The target is a conserved domain protein from Bacteroidales, and the sequence used here may be just one domain of it. The binder is a nanobody of 122 residues. Every structure and outcome below is computed, and none has been measured.

Target sequence: MERNDLVLYLDIPEFSEALYASKWHSDIVLPQAGDNIYPESLLSEKVLAMLETVPAGEVWEDLKDDSRTMRRVMEHELFRVTERGFYLRRDGALCCTLTLQRYRVYDAEKRAKTEVPTSY

Starting design: QVQLVESGGGLVQAGASLRLSCAASGSISTKRLQTMGWYRQAPGKQRELVAAINSKYDYTNYADSVKGRFTISRDRAKNMVYLQMNSLKPEDTAVYYCNFLKLKRFYEEDSWGQGTQVTVSS

A model of the two together, with the target as the first chain:
């Protein structure tokens, strides 16, 4: 294999820009839809330093009063992979984009749709 | 392409202050995925973050070792970023690099200055 391994990106829809997961490599299992991950560990220190300058409330409406940064949310909260997409970049690199949702939001939405009683 | 030129380094004694300046040229926008900042590298060590400021939010990130002593600021009209370094210690001795980081949809893009030496003697 040339040095053109699969290129991984993380897409957080509320953030509008994909994040290059430069610490991912082929020895790490590639996440798939339905998996839950901690995405902070896949990002470079330069990207993390930048995300430490992004207030969480500017990304996620439910965190409007939260004092954390986007980096800290991504470090401490689990994210669910809701979708995985593959494409070829113009230079021939195979790319994968993982669409991520904060697990707390996914879980809360799933519980709200569930009508099964939990009593006893 | 952003080009960065640092100035303001030098030799000082412990307890002194220095102000580093970074002039940026080229096209700069106010995007949430953009920062300017300062990194430093001491001999035999890896380059480490000192301070960064978001292009849009005026929100800052400081290394723990410099919190309360260093202040990052900018002048948007002049495309300048500054690092005010107070209460300098010998362990602050390093080459200080100005950095511009912009995240593009599918890759990182960053620019680095040539570096300016800061030496703090006891």
């Amino acid at each position: 294999m040339e040095r053109n391994d699969l290129v991984l990106y993380l897409d957080i829809p509320e953030f509008s820009e994909a994040l290059y997961a430069s610490k991912w490599h082929s020895d790490i299992v590639l996440p798939q839809a339905g998996d839950n991950i901690y995405p902070e560990s896949l990002l470079s220190e330069k990207v993390l330093a930048m995300l430490e300058t992004v207030p969480a409330g500017e990304v996620w409406e439910d965190l409007k009063d939260d004092s954390r940064t986007m980096r800290r949310v991504m470090e401490h909260e689990l994210f669910r992979v809701t979708e995985r997409g593959f494409y070829l970049r113009r230079d021939g690199a195979l790319c994968c984009t993982l669409t991520l949702q904060r697990y707390r939001v996914y879980d809360a939405e799933k519980r709200a749709k569930t009508e099964v009683p939990t009593s006893y | 392409q952003v080009q960065l030129v640092e100035s303001g380094g030098g030799l000082v004694q412990a307890g002194a202050s220095l102000r580093l300046s970074c002039a940026a040229s080229g096209s700069i926008s106010t995007k949430r995925l953009q920062t300017m900042g300062w990194y430093r590298q001491a001999p035999g060590k890896q380059r480490e973050l000192v301070a960064a400021i978001n292009s849009k939010y005026d929100y800052t990130n400081y290394a723990d070792s410099v919190k309360g002593r260093f202040t990052i600021s900018r002048d948007r009209a002049k495309n300048m970023v500054y690092l005010q370094m107070n209460s300098l210690k010998p362990e602050d001795t390093a080459v200080y690099y100005c950095n511009f980081l912009k995240l593009k949809r599918f890759y990182e893009e960053d620019s680095w200055g040539q570096g300016t030496q800061v030496t703090v003697s006891s």

Numbering runs sequentially along each chain and follows no antibody scheme. The starting design sits with all three CDR loops on the target. CDR1 lies against target F15, E17, M50 and T53. CDR2 covers the stretch from target A49 to E58, while CDR3 meets target K46, V47 and M50 and reaches across to the strand residues Y9 and Y87. Each step makes one or more mutations in the template, meaning the best design so far, and is judged against it.

## Step 1: position 110

The mutation is D to W at position 110, in CDR3, where the aspartate rests against target K46 and forms a salt bridge with it. The modelled interaction gets much weaker, and the variant has no reliable placement on the target. Tryptophan is bulky and cannot offer the lysine an opposite charge, so either property could be responsible.

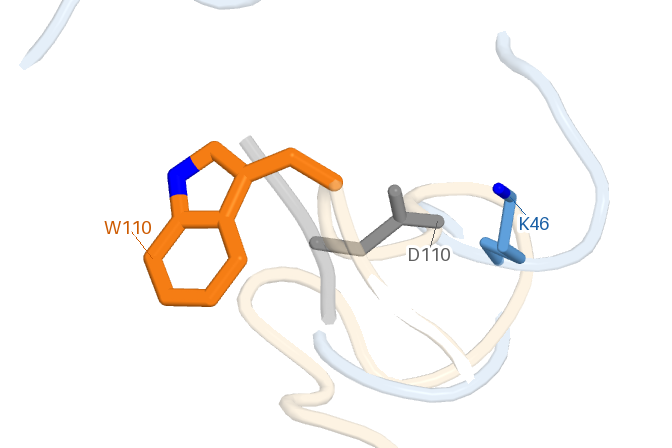
D to W at position 110 beside target K46, with the variant laid onto the template's pose, the old side chain in gray, the new one in orange and target residues in blue. Only one of the repeated predictions is pictured each time, with dashes for its possible hydrogen bonds; only those that persist from model to model count as bonds in the text.

## Step 2: position 108

This step changes E to F at position 108, a CDR3 residue that only grazes target Y20, K46 and V47. The variant comes out behind in the prediction, and its position on the target is uncertain. Such light contacts do not explain the loss, although an acid may suit the neighbourhood of K46 better than a ring does.

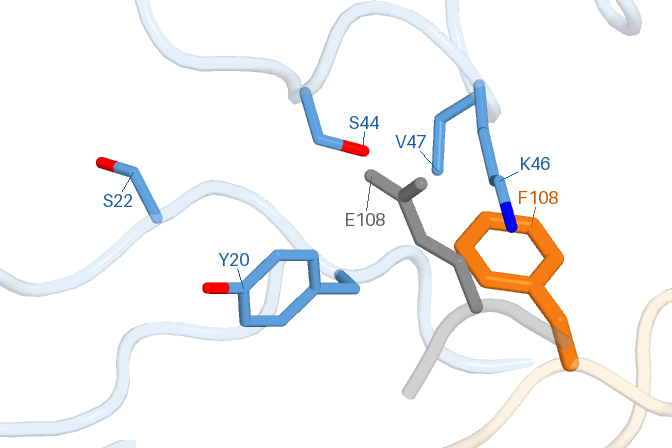
E to F at position 108, with target Y20, K46 and V47.

## Step 3: position 32

In CDR1, the mutation is R to D at position 32. The arginine lies against target F15 and hydrogen bonds to the backbone of target E58. This design falls far behind in the prediction, with no dependable binding geometry. Aspartate is probably too short to reach either partner, and it brings negative charge toward target E14 and E58.

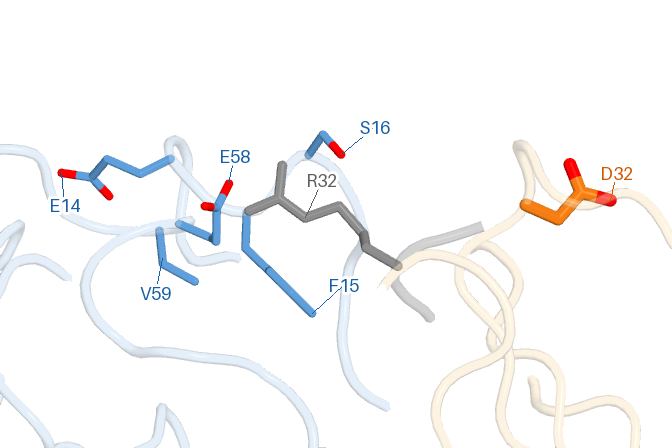
R to D at position 32, laid onto the template's pose, with target E14, F15 and E58.

## Step 4: positions 54 and 57

CDR2 receives N to L at position 54 and Y to N at position 57. The asparagine touches and hydrogen bonds to target T53, and the tyrosine covers target V54, P55 and E58. Together the mutations make the modelled interaction much weaker and leave the pose unsettled. Leucine cannot make the side-chain hydrogen bond, and asparagine offers less surface than a ring, but their effects cannot be separated.

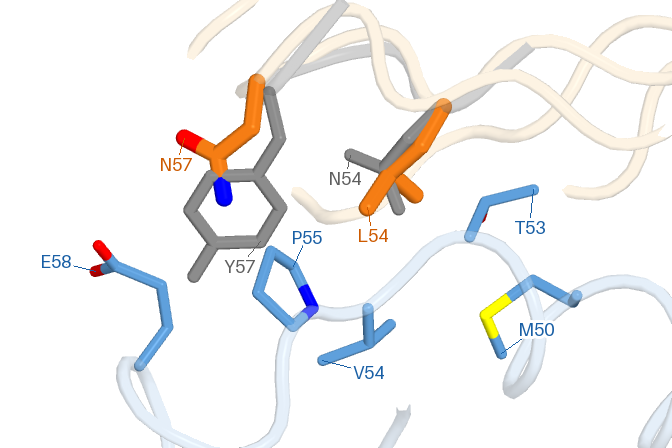
N to L at position 54 and Y to N at position 57, laid onto the template's pose, with target T53, V54, P55 and E58.

## Step 5: positions 33 and 57

Here L to H at position 33 is paired with Y to F at position 57. The CDR1 leucine nestles against target F15, E17 and M50, while the tyrosine lies on target V54, P55 and E58. The pair comes out behind in the prediction, without a trustworthy pose. A polar histidine may fit poorly between F15 and M50, though the missing tyrosine hydroxyl could also matter.

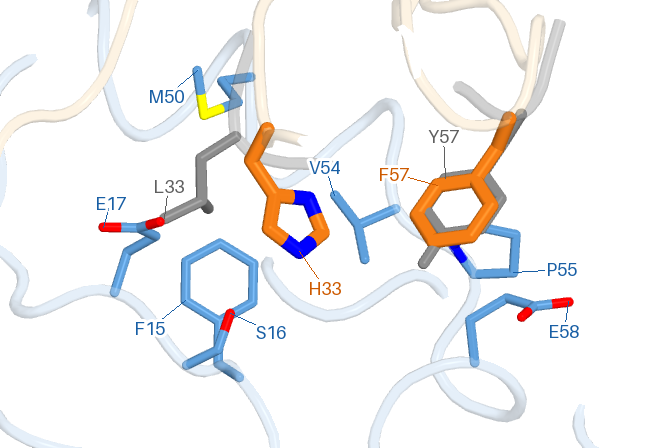
L to H at position 33 and Y to F at position 57, with target F15, E17, M50, V54, P55 and E58.

## Step 6: position 32

The mutation is R to K at position 32, replacing the arginine that contacts target F15 and the backbone of target E58. The prediction is essentially unchanged, and the template stays. Lysine still lies against F15 but lacks the hydrogen bond, and binder Y57 loses touch with target V54. A long, flexible side chain seems enough here, even without that bond.

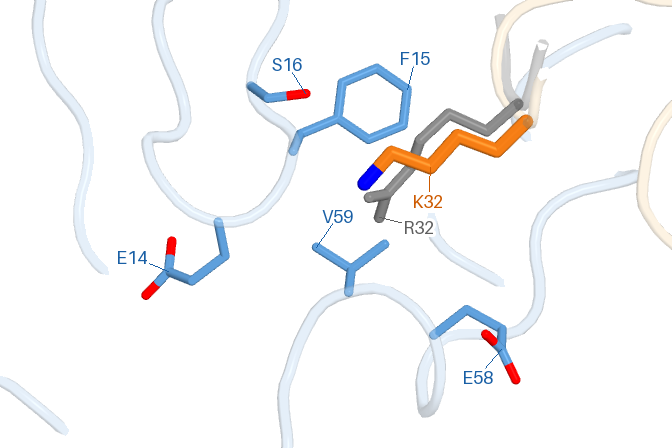
R to K at position 32, with target E14, F15 and E58.

## Step 7: positions 103 and 110

This step combines L to Y at position 103 with D to S at position 110, both in CDR3. The leucine sits on target V47 and M50, and the aspartate pairs with target K46. The modelled interaction weakens sharply, and no convincing pose emerges. Losing the salt bridge would fit step 1, but tyrosine may also crowd the leucine's hydrophobic site.

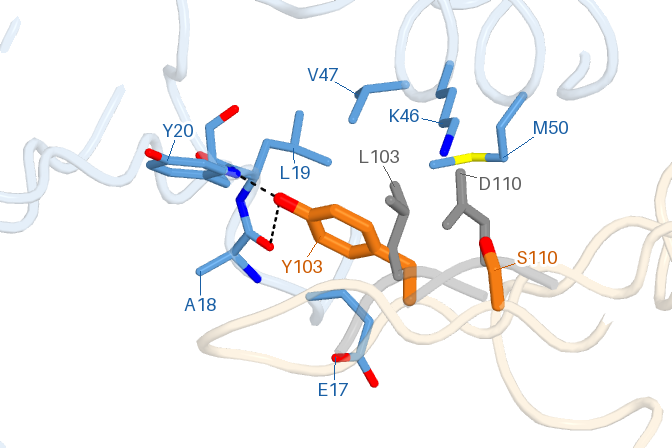
L to Y at position 103 and D to S at position 110, with target K46, V47 and M50.

## Step 8: position 59

In CDR2, the mutation is Y to T at position 59, where the ring rests on target T53, P55 and T69. The variant comes out far ahead in the prediction and becomes the template.

Threonine keeps the contacts with T53 and P55, gives up T69, and adds a hydrogen bond to the backbone of T53. Binder Y57 no longer touches target V54. The likely reason for the gain is that a compact side chain with a hydroxyl near the main chain can satisfy a backbone group that the long tyrosine does not.

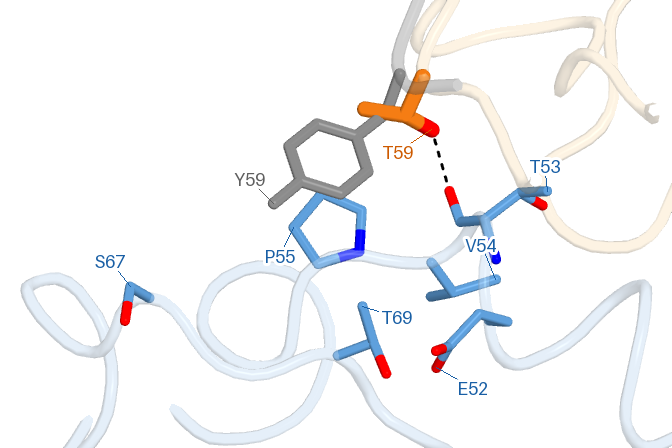
Y to T at position 59, with target T53, P55 and T69.

## Step 9: position 110

The new template receives D to L at position 110, replacing the salt-bridge partner of target K46. The modelled interaction becomes far weaker, and the binder cannot be placed with confidence. Leucine is much nearer aspartate in size than tryptophan is, so the lost charge now looks a better explanation than bulk for the results at this position.

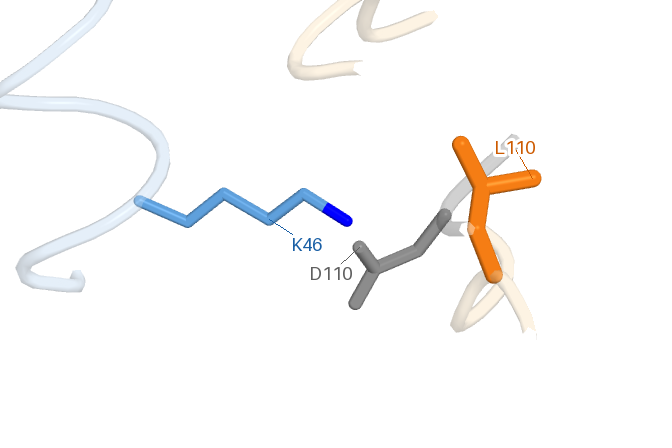
D to L at position 110, with target K46.

## Step 10: positions 33 and 105

The mutations are L to I at position 33 and R to S at position 105. In this template the leucine touches target F15, E17, L19 and M50, and the CDR3 arginine lies on target A18 and forms a salt bridge with target D11. The design ends up far behind in the prediction.

Isoleucine holds no consistent contact, and serine only brushes target Y9, A18 and Y87. The interface shifts, with binder L103, F106 and E108 finding new partners while binder R32, T59 and N61 each lose an interaction. Isoleucine's earlier branching or the missing salt bridge could lie behind this.

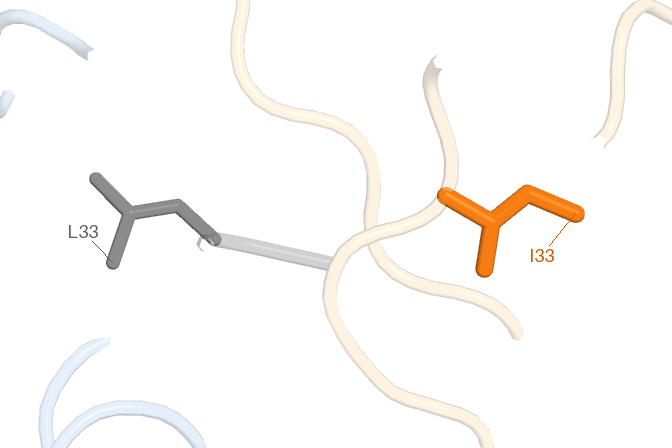
L to I at position 33, with the old binder laid onto the new pose and no target residue near enough to draw.

## Step 11: positions 105 and 106

This step makes R to L at position 105 and F to N at position 106. The arginine engages target D11 and A18. The phenylalanine lies on target Y9 and Y87, and its backbone hydrogen bonds to Y9. A much weaker modelled interaction results. Leucine just grazes Y9, and asparagine makes only faint contact with Y9 and target R89. This part of CDR3 appears to lose its hold, though the pair cannot show whether the charge or the ring matters more.

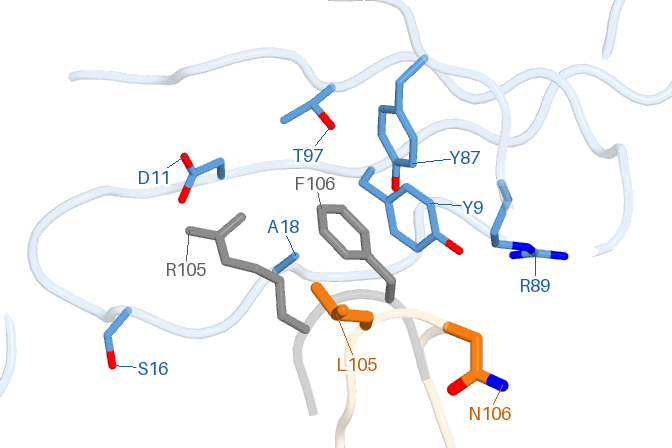
R to L at position 105 and F to N at position 106, with target Y9, D11, A18, Y87 and R89.

## Step 12: position 34

The mutation is Q to S at position 34, a CDR1 residue in marginal contact with target M50. The variant is level with the template in the prediction and is not kept. Serine touches M50 just as lightly, which suggests that this side chain contributes little to the interface.

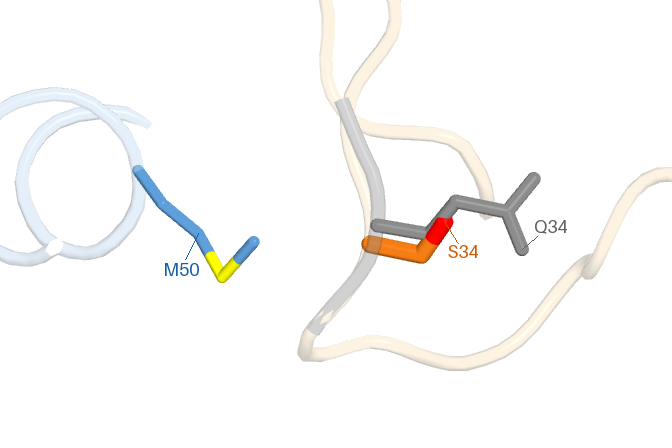
Q to S at position 34, with target M50.

## Step 13: positions 32 and 60

Here R to M at position 32 comes with T to S at position 60. In this template the arginine lies on target F15, hydrogen bonds to the backbones of target F15 and E58, and forms a salt bridge with target E17. The CDR2 threonine skims target E52 and T53. The modelled interaction holds about steady, so the template stays.

Methionine rests on F15 and target V54, and serine skims T53. Binder R105 gains a backbone hydrogen bond to E17, while binder T59 stops packing against T53. Positive charge at position 32 appears dispensable, perhaps because methionine's flexible chain still reaches F15.

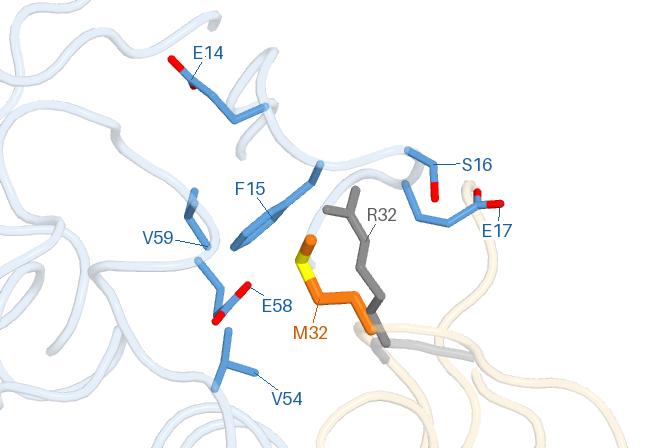
R to M at position 32, with target F15, E17, V54 and E58.

## Step 14: position 101

In CDR3, the mutation is L to D at position 101, where the leucine lies against target K46 and M50. The prediction puts the variant far behind and gives it no reliable pose. Although the lysine is close, this site probably calls for nonpolar contact with its carbon chain and with the methionine, and burying a carboxylate there would be costly.

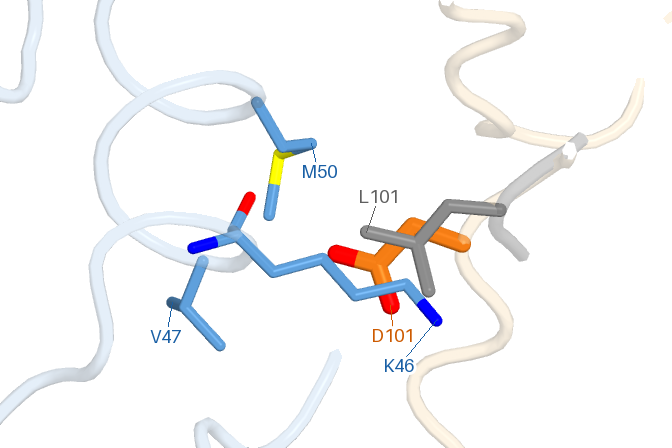
L to D at position 101, with target K46, V47 and M50.

## Step 15: position 32

This step changes R to L at position 32, replacing the arginine that engages target F15, E17 and E58. The modelled interaction gets weaker. Leucine keeps no stable contact with the target, and binder T59 loses its packing against target T53. Since lysine and methionine are tolerated while leucine and aspartate are not, length and flexibility seem to be what this position needs.

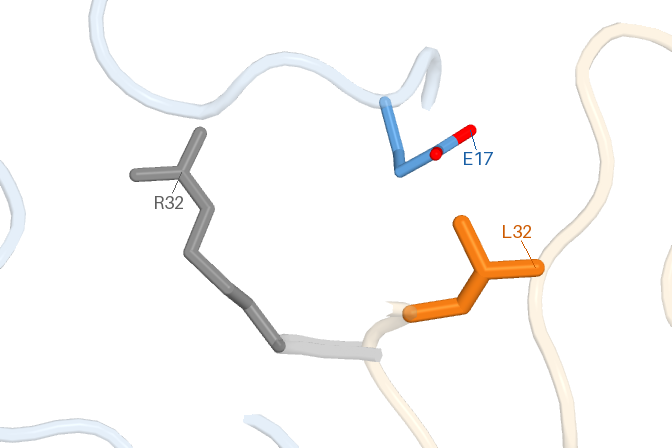
R to L at position 32, with the old binder laid onto the new pose and target E17 drawn.

## Step 16: position 106

The mutation is F to Y at position 106, whose ring sits on target Y9 and Y87 and whose backbone bonds to Y9. The variant comes out neither ahead nor behind in the prediction, and the template stays. Tyrosine preserves those contacts and also touches target A18. Binder R105 gains a backbone hydrogen bond to target E17, while binder R32 and L103 lose their packing on target F15 and V47, respectively. Either ring seems to serve.

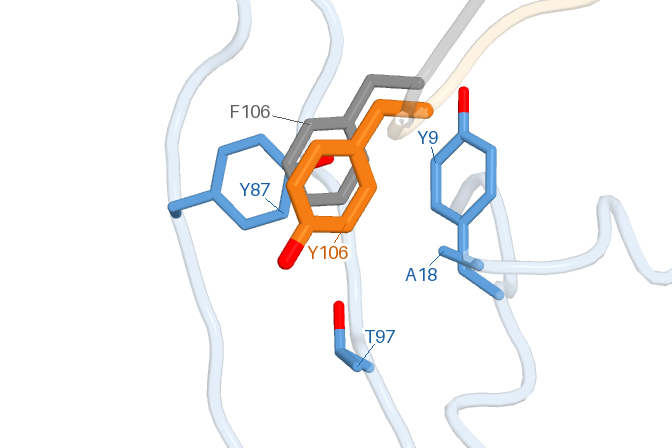
F to Y at position 106, with target Y9, A18 and Y87.

## Step 17: positions 31 and 101

The mutations are K to S at position 31 and L to F at position 101. The CDR1 lysine has no lasting target contact, and the leucine lies against target K46 and M50. The modelled interaction gets stronger, and this design becomes the template, carrying both mutations along with T59.

Serine also stays clear of the target, while phenylalanine spans K46, M50 and now target V47. Binder Y39 and N99 gain contacts with K46, and binder R32 gains a hydrogen bond to the backbone of target E14. Binder L33, L49 and L103 lose contact with target M50, A49 and V47, respectively. The larger ring plausibly covers the hydrophobic patch better, but neither mutation is tested alone, so the credit belongs to the pair.

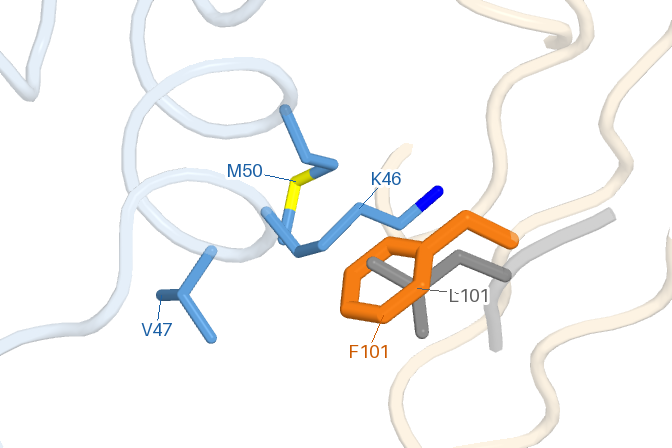
L to F at position 101, with target K46, V47 and M50.

## Step 18: position 106

The updated template receives F to Y at position 106. The phenylalanine now touches target Y9, A18 and Y87, and its backbone still bonds to Y9. The prediction shows no real difference, and phenylalanine stays. Tyrosine makes the same contacts, so its hydroxyl appears to add nothing here.

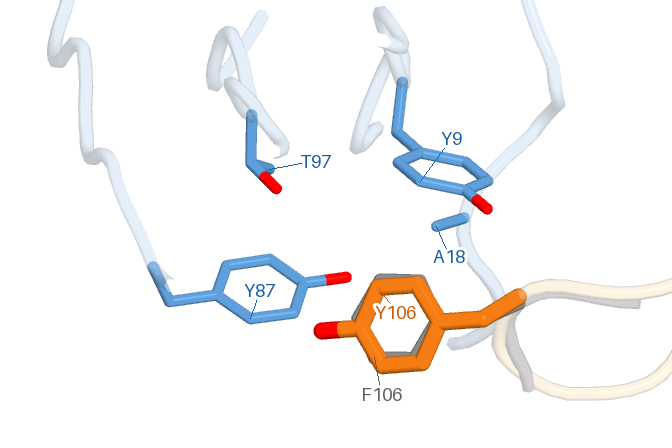
F to Y at position 106 in the updated template, with target Y9, A18 and Y87.

## The best design and what the target wants

The best design is the one from step 17, with K to S at position 31, Y to T at position 59 and L to F at position 101. It comes out far ahead of the starting design in the prediction, and its interface is modelled with confidence.

Final design: QVQLVESGGGLVQAGASLRLSCAASGSISTSRLQTMGWYRQAPGKQRELVAAINSKYDTTNYADSVKGRFTISRDRAKNMVYLQMNSLKPEDTAVYYCNFFKLKRFYEEDSWGQGTQVTVSS

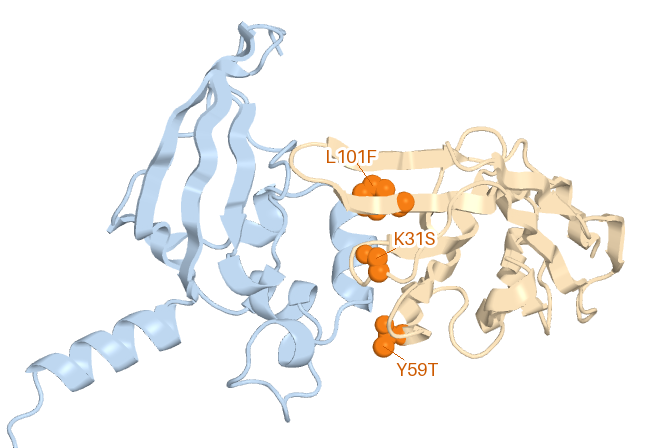
The whole final complex, with the target in pale blue, the binder in pale orange and the side chains that differ from the start as orange spheres.

The predictions favor nonpolar cover over target K46, V47 and M50, supplied by binder F101 with L103 alongside, and an aspartate at binder position 110 to pair with K46. Near target T53 they favor small polar residues, above all threonine at position 59, whose mutation is the clearest single gain. At position 32 they favor a long, flexible chain that reaches target F15, with arginine, lysine and methionine all serving. At position 106, phenylalanine and tyrosine suit target Y9 and Y87 equally.

Binder L33, N54, Y57, L103 and R105 are sensible to keep, though they are only ever mutated in pairs. Positions 34 and 60 appear to tolerate serine. The predictions argue against an uncharged residue at position 110, an acid at position 101, aspartate or leucine at position 32, and phenylalanine in place of the glutamate at position 108.